How does a protein grip a surface that is oily in places and charged in others? This site on the ribonuclease P protein component from Acidaminococcus mixes valines and aromatic rings with histidines, lysines and arginines. A binder has to cover the nonpolar patches without stranding the polar groups it takes away from water.

The target: MPRKNTYTQAHRVKAHEDFQKIHDKGQSVVDGYGVFYFLPSPHDHSQLGTAVGKKLGNAVLRNKIKRRMRETFRQHQYRLKKPVSIVWVARRRLAHAPFAMYETVFLRLAKKAGLL

The starting nanobody: QVQLVESGGGLVQAGGTLKLSCAASGSTSSILDMAWYRQAPGKQRELVASIFLFGYTNYADSVKGRFTISKDNAENTLYLRMNSLKPEDTAVYYCKAQTALGTRSVRYWGQGTQVTVSS

Co-folded model of the target and the binder:
């Protein structure tokens, strides 16, 4: 039986100041598909903020990309060895990628960041 | 190495407009994002606005709707258009560039440009 994953509103980076703290004081890793900015979580759980720039597409496409990023985080956050707050910035290549690629990108960036 | 030079500051009346520029030179291809910060007398330096590789932008609540960050990638120049300026916007404005080296972030700062908003 696959492990059931849980994602709630508390798992989202929603507050403007939290986004700023991660950007200002966090570390970053990059590959061809995206960038992670990350910082230890102030909570007992990990959080995700999604960043999809206007140059990647219209609002419909950008919201689709964000939904896929959030779903990927929900499915795989249990793999993170400690609570972290992540801002995931989409690069153009991710906008054109199939959903299955989101898992590969998430795990590859997390490994580069030392989070697994 | 990245060098950053700000310009466009000055004295302006409340309600006025200024456009700040930050010219980036050197190893600019390694830049992941750029941002404007400001520091008012007696206060800590604070993030004003940031712009990421493909146009994602983030703004401080105090400037949303009034300030616009943009970047000309061909000229490697970051801009901050500041509308509806208020006396509380008075500060030295700094340009920052952030690059990645593995899991480290390397940050470069400009020397700053003074913005003074009079009532």
């Amino acid at each position: 039986m696959p492990r059931k994953n849980t994602y709630t509103q508390a798992h989202r980076v929603k507050a403007h100041e939290d986004f700023q703290k991660i950007h200002d004081k966090g570390q970053s890793v990059v590959d061809g598909y995206g960038v992670f900015y990350f910082l230890p979580s102030p909570h007992d759980h990990s959080q995700l903020g999604t960043a999809v720039g206007k140059k990647l597409g219209n609002a419909v496409l950008r919201n689709k990309i964000k939904r896929r990023m959030r779903e990927t985080f929900r499915q795989h956050q249990y793999r993170l060895k400690k609570p972290v707050s992540i801002v995931w910035v989409a690069r153009r290549r991710l906008a054109h990628a199939p959903f299955a690629m989101y898992e590969t990108v998430f795990l590859r960036l997390a490994k580069k960041a030392g989070l697994l | 190495q990245v060098q950053l030079v700000e310009s466009g500051g000055g004295l302006v009346q409340a309600g006025g407009t200024l456009k700040l520029s930050c010219a980036a030179s050197g190893s600019t291809s390694s830049i992941l994002d750029m941002a404007w910060y400001r520091q008012a007398p007696g206060k800590q330096r604070e993030l004003v606005a940031s712009i990421f590789l493909f146009g994602y932008t983030n703004y401080a609540d105090s400037v949303k709707g009034r300030f616009t960050i943009s970047k000309d990638n061909a000229e490697n120049t970051l801009y901050l258009r500041m509308n509806s300026l208020k006396p509380e916007d008075t500060a030295v404005y700094y340009c920052k560039a952030q690059t990645a080296l593995g899991t480290r972030s390397v940050r470069y700062w400009g020397q700053g440009t003074q913005v003074t908003v009079s009532s």

Every structure and every verdict on binding here comes from computation, not measurement. Numbering runs sequentially along each chain, with no antibody scheme. Each step mutates the binder and is compared with the parent, the best design so far.

Would T103→M in CDR3 strengthen the binder's grip? No, it is predicted to weaken it. The threonine rests against target V29 and A113, where a longer methionine may not fit. The variant cannot be placed reliably, so that remains a guess.

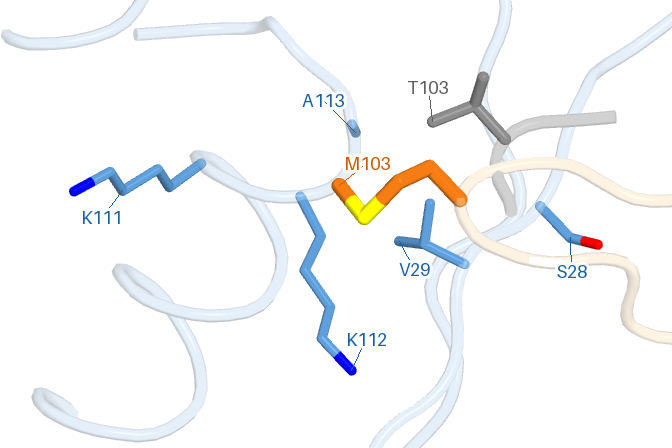
T103→M near target V29 and A113, with the old side chain in gray, the new one in orange and target residues in blue. These views use one predicted model apiece and draw its polar contacts as dashes; the discussion ignores those that don't recur across predictions.

What does R107→N in CDR3 do to binding strength? Predicted strength falls. The arginine hydrogen-bonds to the backbone of target D24 and G26, at the end of a helix. Asparagine is probably too short to do likewise, though its position is uncertain.

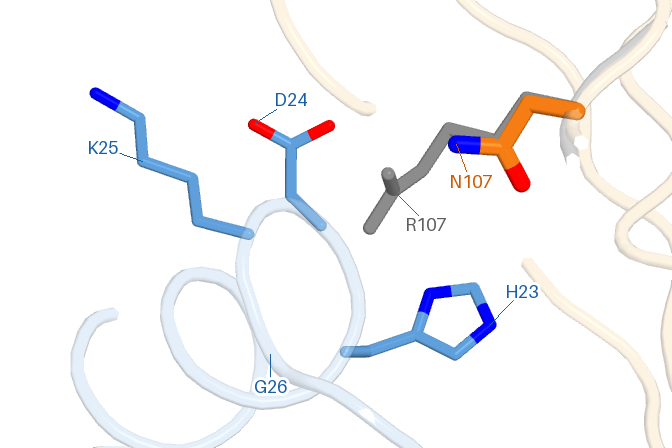
R107→N laid onto the parent's pose, near target H23, D24, K25 and G26.

Up, down or flat: binding after S50→G in CDR2 and G102→E in CDR3? Sharply down, in the model. S50 only grazes target H23, and G102 brushes target S28 and V29. With no trustworthy structure for the variant, these light contacts explain little.

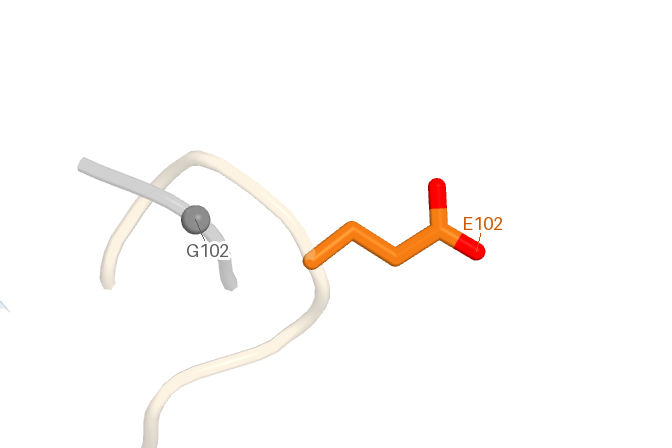
G102→E laid onto the parent's pose, with no target residue close enough to draw.

Does combining D33→E in CDR1 with F54→M in CDR2 weaken or strengthen the association? The prediction is weaker. D33 hydrogen-bonds to target H23 and Y37, while F54 lies against target L56 and R91. The variant's placement is unclear, and either mutation could be responsible.

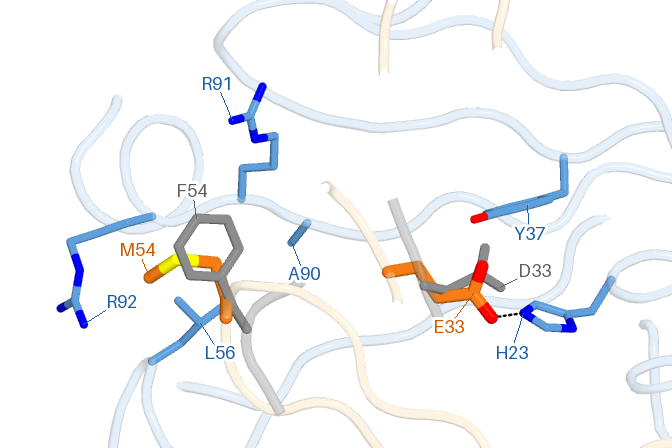
D33→E and F54→M among target H23, Y37, L56, R91 and R92.

Would A100→P in CDR3 tighten the grip? Yes, by prediction, and it becomes the parent. Alanine skims target S28, whereas proline settles against target V30 and may also stiffen the loop. Elsewhere, binder F54 gains a backbone hydrogen bond with target K54, while binder Y59 loses its bond to target H16.

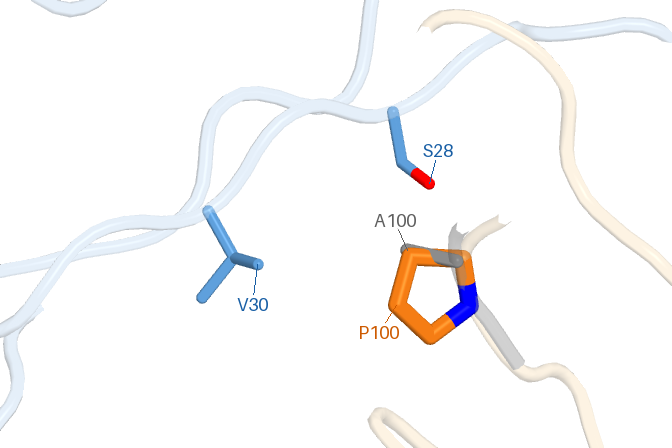
A100→P beside target S28 and V30.

What is the impact of F54→M, G55→R and R107→K together? Computed binding strength drops steeply. In the parent, F54 bonds backbone to backbone with target K54 and K55, G55 sits near target G53 and K54, and R107 bonds to the backbone of target H23, D24 and G26. An arginine beside those lysines could be repelled, but no dependable pose emerges and the mutations cannot be separated.

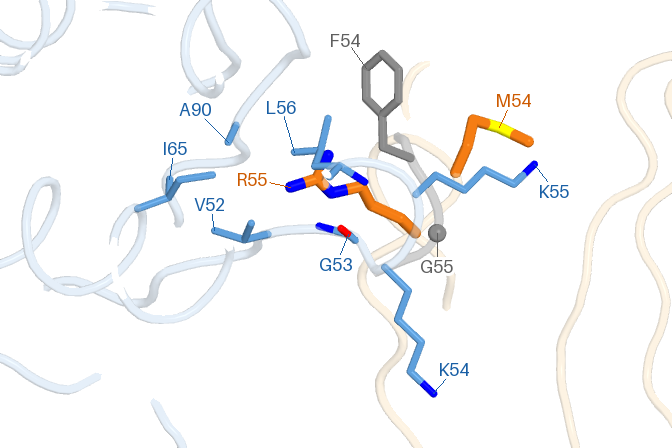
F54→M and G55→R laid onto the parent's pose, along target V52 to L56.

Is binding up, down or flat after L53→I, Y56→F and N58→H in CDR2? Up, the model says, and all three carry forward. Isoleucine keeps leucine's contact with target R91 and adds V89. Phenylalanine covers target F19, A51 and V52 as tyrosine does, suggesting this nonpolar patch needs no hydroxyl. Histidine keeps asparagine's contact with target F19 and adds packing and a hydrogen bond to H16.

Binder L47, in the framework, also gains backbone hydrogen bonds to target H16 and Q20 and leans on H23. The credit belongs to the set as a whole.

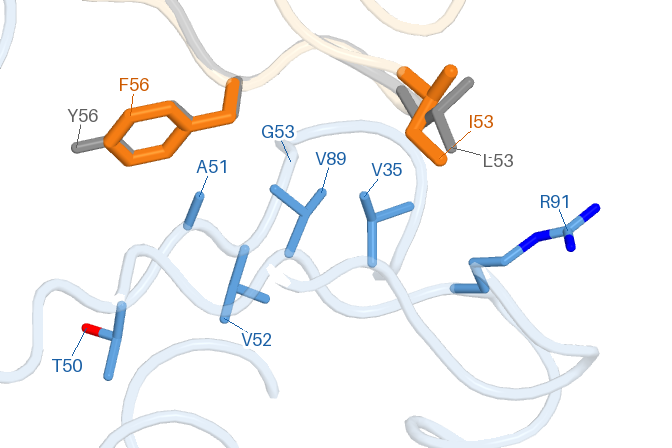
L53→I and Y56→F near target A51, V52, V89 and R91.

Do L32→D in CDR1 and S50→L in CDR2 weaken or strengthen the association? They are expected to weaken it. Aspartate forms a salt bridge with target R91 but gives up leucine's packing on target V35 and Y37. L50 still touches target H23, without the hydrogen bond serine makes in this parent. Binder D33, L47 and I53 lose packing too, so the salt bridge apparently cannot cover the combined cost.

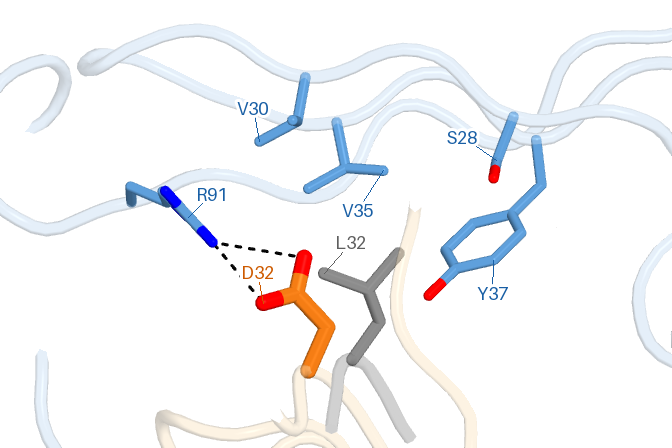
L32→D near target V30, V35, Y37 and R91.

Would F54→E strengthen the hold? Yes, predicted binding improves, making this the parent. Glutamate retains the ring's contacts with target L56 and R91 and the backbone bond to K55, though not the one to K54. It adds a salt bridge to target R92 and a hydrogen bond to that residue's backbone. An acid plausibly suits this basic corner, even though binder L32 loses its backbone bond to target Y37.

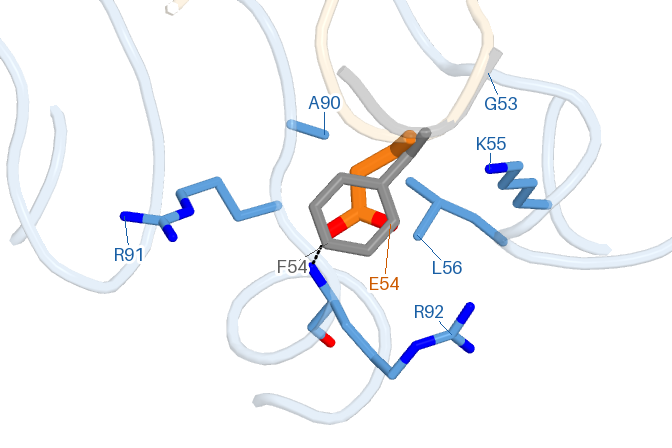
F54→E among target K55, L56, R91 and R92.

How does R104→Q in CDR3 affect binding strength? It is essentially unchanged in the model, so the parent stays. Arginine just brushes target S28, and glutamine is similarly loose against Q27 and S28.

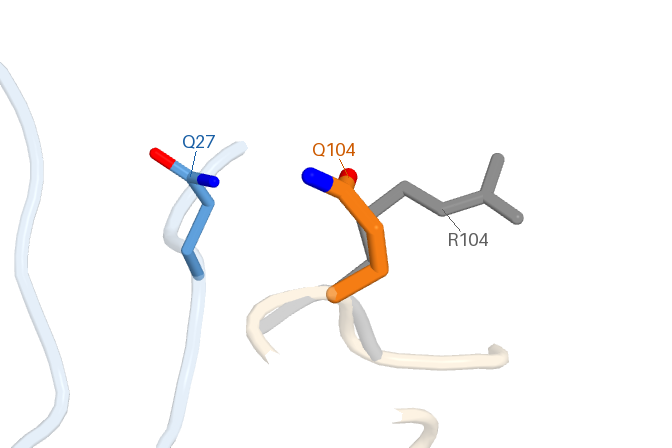
R104→Q beside target Q27.

Up, down or flat after S105→T in CDR3? Predicted binding is flat. Threonine keeps serine's hydrogen bond to target S28 and adds bonds to the backbone of G26 and S28. Such bonds may simply replace ones made with water.

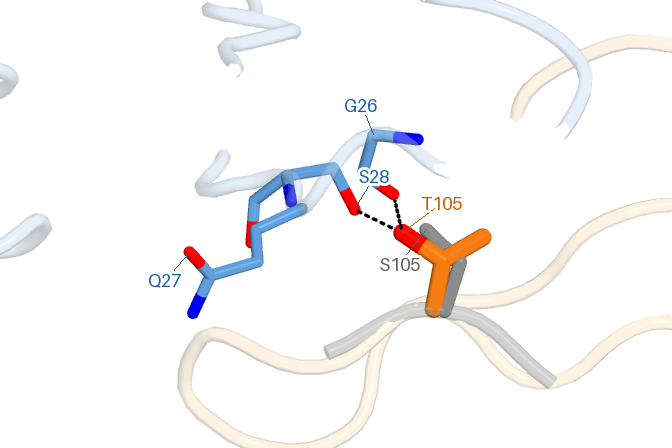
S105→T beside target G26, Q27 and S28.

Does E54→I weaken or strengthen the association? It weakens it greatly, by prediction. Isoleucine keeps the packing on target L56 but loses glutamate's links to K55, R91 and R92. Binder I53 also slips off target V89, although L32 regains its bond to target Y37. A short, branched, uncharged side chain seems poorly matched to the arginines.

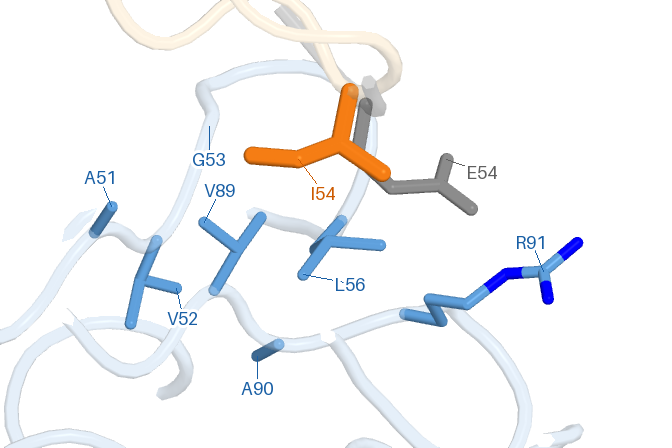
E54→I near target L56, V89 and R91.

Would D33→H improve the grip? No, computed binding stays roughly where it is. Like aspartate, histidine nestles against target H23 and Y37 and hydrogen-bonds to the tyrosine, so the negative charge appears dispensable.

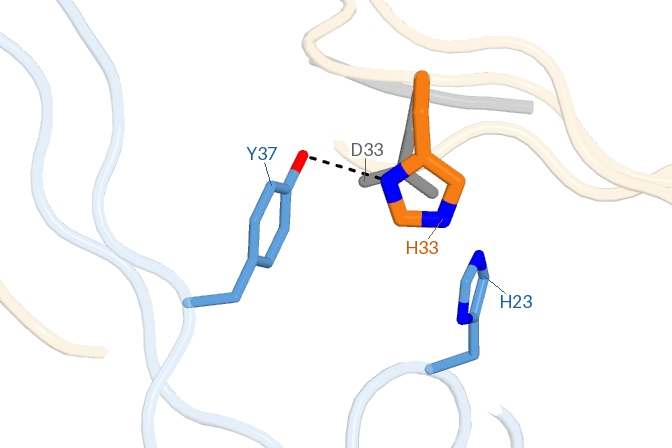
D33→H beside target H23 and Y37.

What effect does L101→E in CDR3 have? Predicted strength is about the same. Neither side chain makes lasting contact with the target, which probably explains the indifference.

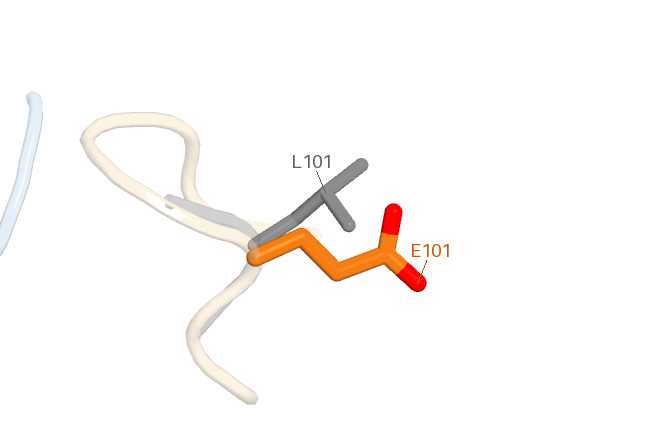
L101→E, with no target residue close enough to draw.

Does P100→V send binding up, down or flat? Flat, in the model, and proline stays. Valine rests on target S28 instead of V30. Binder S105 gains a bond to the backbone of target G26 while binder L32 loses touch with target V35, apparently an even trade.

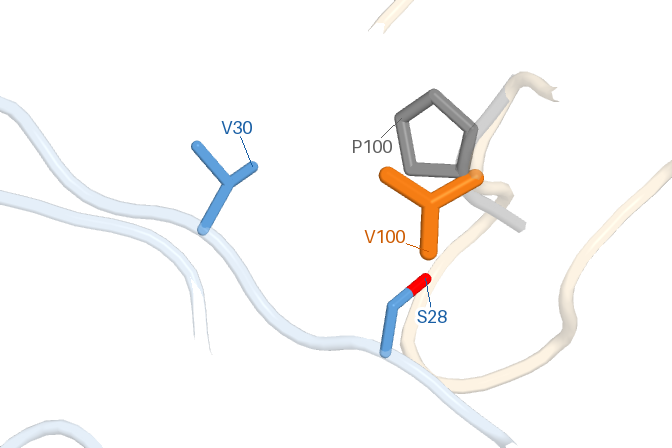
P100→V beside target S28 and V30.

Do D33→H and S105→T together weaken or strengthen the association? They are predicted to weaken it, although each is neutral alone. T105 still bonds to target S28, but H33 now touches only target H23, losing Y37. Binder S50 and I53 shed packing, and binder K96 swaps a bond to the backbone of target H23 for a salt bridge with D24. Harmless mutations cannot be assumed to be harmless together.

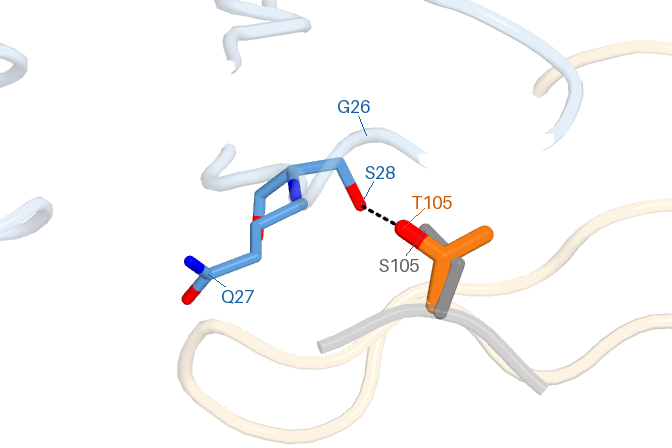
S105→T, from the paired variant, beside target G26, Q27 and S28.

Would Q98→G with R104→Q, both in CDR3, strengthen the grip? Yes, predicted binding rises, and both carry forward. Glycine gives up glutamine's hydrogen bond to target H23, while Q104 now bonds through its backbone to target S28. Binder S105 loses its bond to S28, but R107 gains one to the backbone of target I22, and L32 recovers its bond to target Y37. Since R104→Q alone is neutral, glycine probably matters, perhaps by letting the loop resettle, though it is never tried alone.

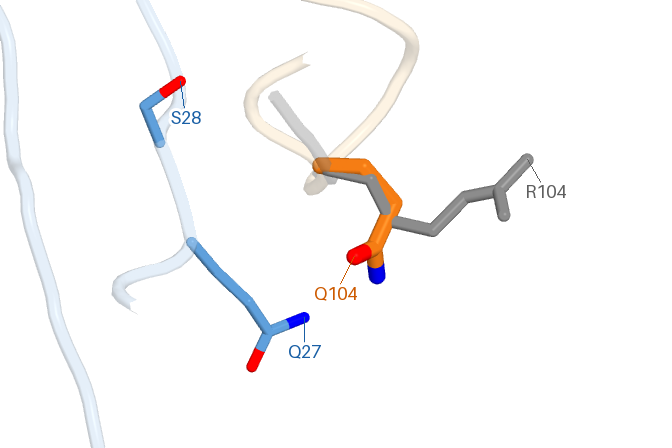
R104→Q beside target Q27 and S28.

The best design overall carries L53→I, F54→E, Y56→F, N58→H, Q98→G, A100→P and R104→Q. Its interface is modelled with confidence, and it is predicted to bind far better than the start.

Its sequence: QVQLVESGGGLVQAGGTLKLSCAASGSTSSILDMAWYRQAPGKQRELVASIFIEGFTHYADSVKGRFTISKDNAENTLYLRMNSLKPEDTAVYYCKAGTPLGTQSVRYWGQGTQVTVSS

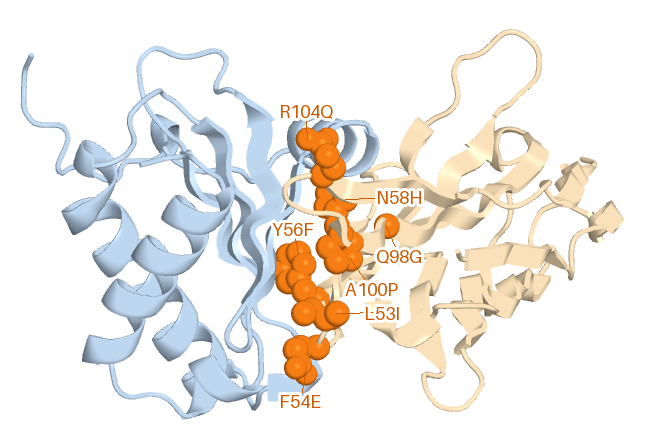
The final complex, with the target in pale blue, the binder in pale orange and side chains that differ from the start as orange spheres.

So what does this target want? The predictions favor nonpolar side chains at binder positions 32, 52, 53 and 56, covering target F19, V30, V35, Y37 and V89, with proline or valine at 100. They favor glutamate at 54, facing target R91 and R92, although its salt bridge does not persist in the final model.

Along the target's helix from H16 to D24, the favored design pairs packing by binder L47 with hydrogen bonds from D33, Y37, S50, H58 and K96. In CDR3 it keeps arginine at 107 to reach the backbone at the helix end, a compact threonine at 103, and glycine at 98 alongside glutamine at 104.

The predictions discourage isoleucine at 54, methionine at 103, asparagine at 107, and H33 combined with T105. They also warn against assuming that a new salt bridge will pay for lost packing.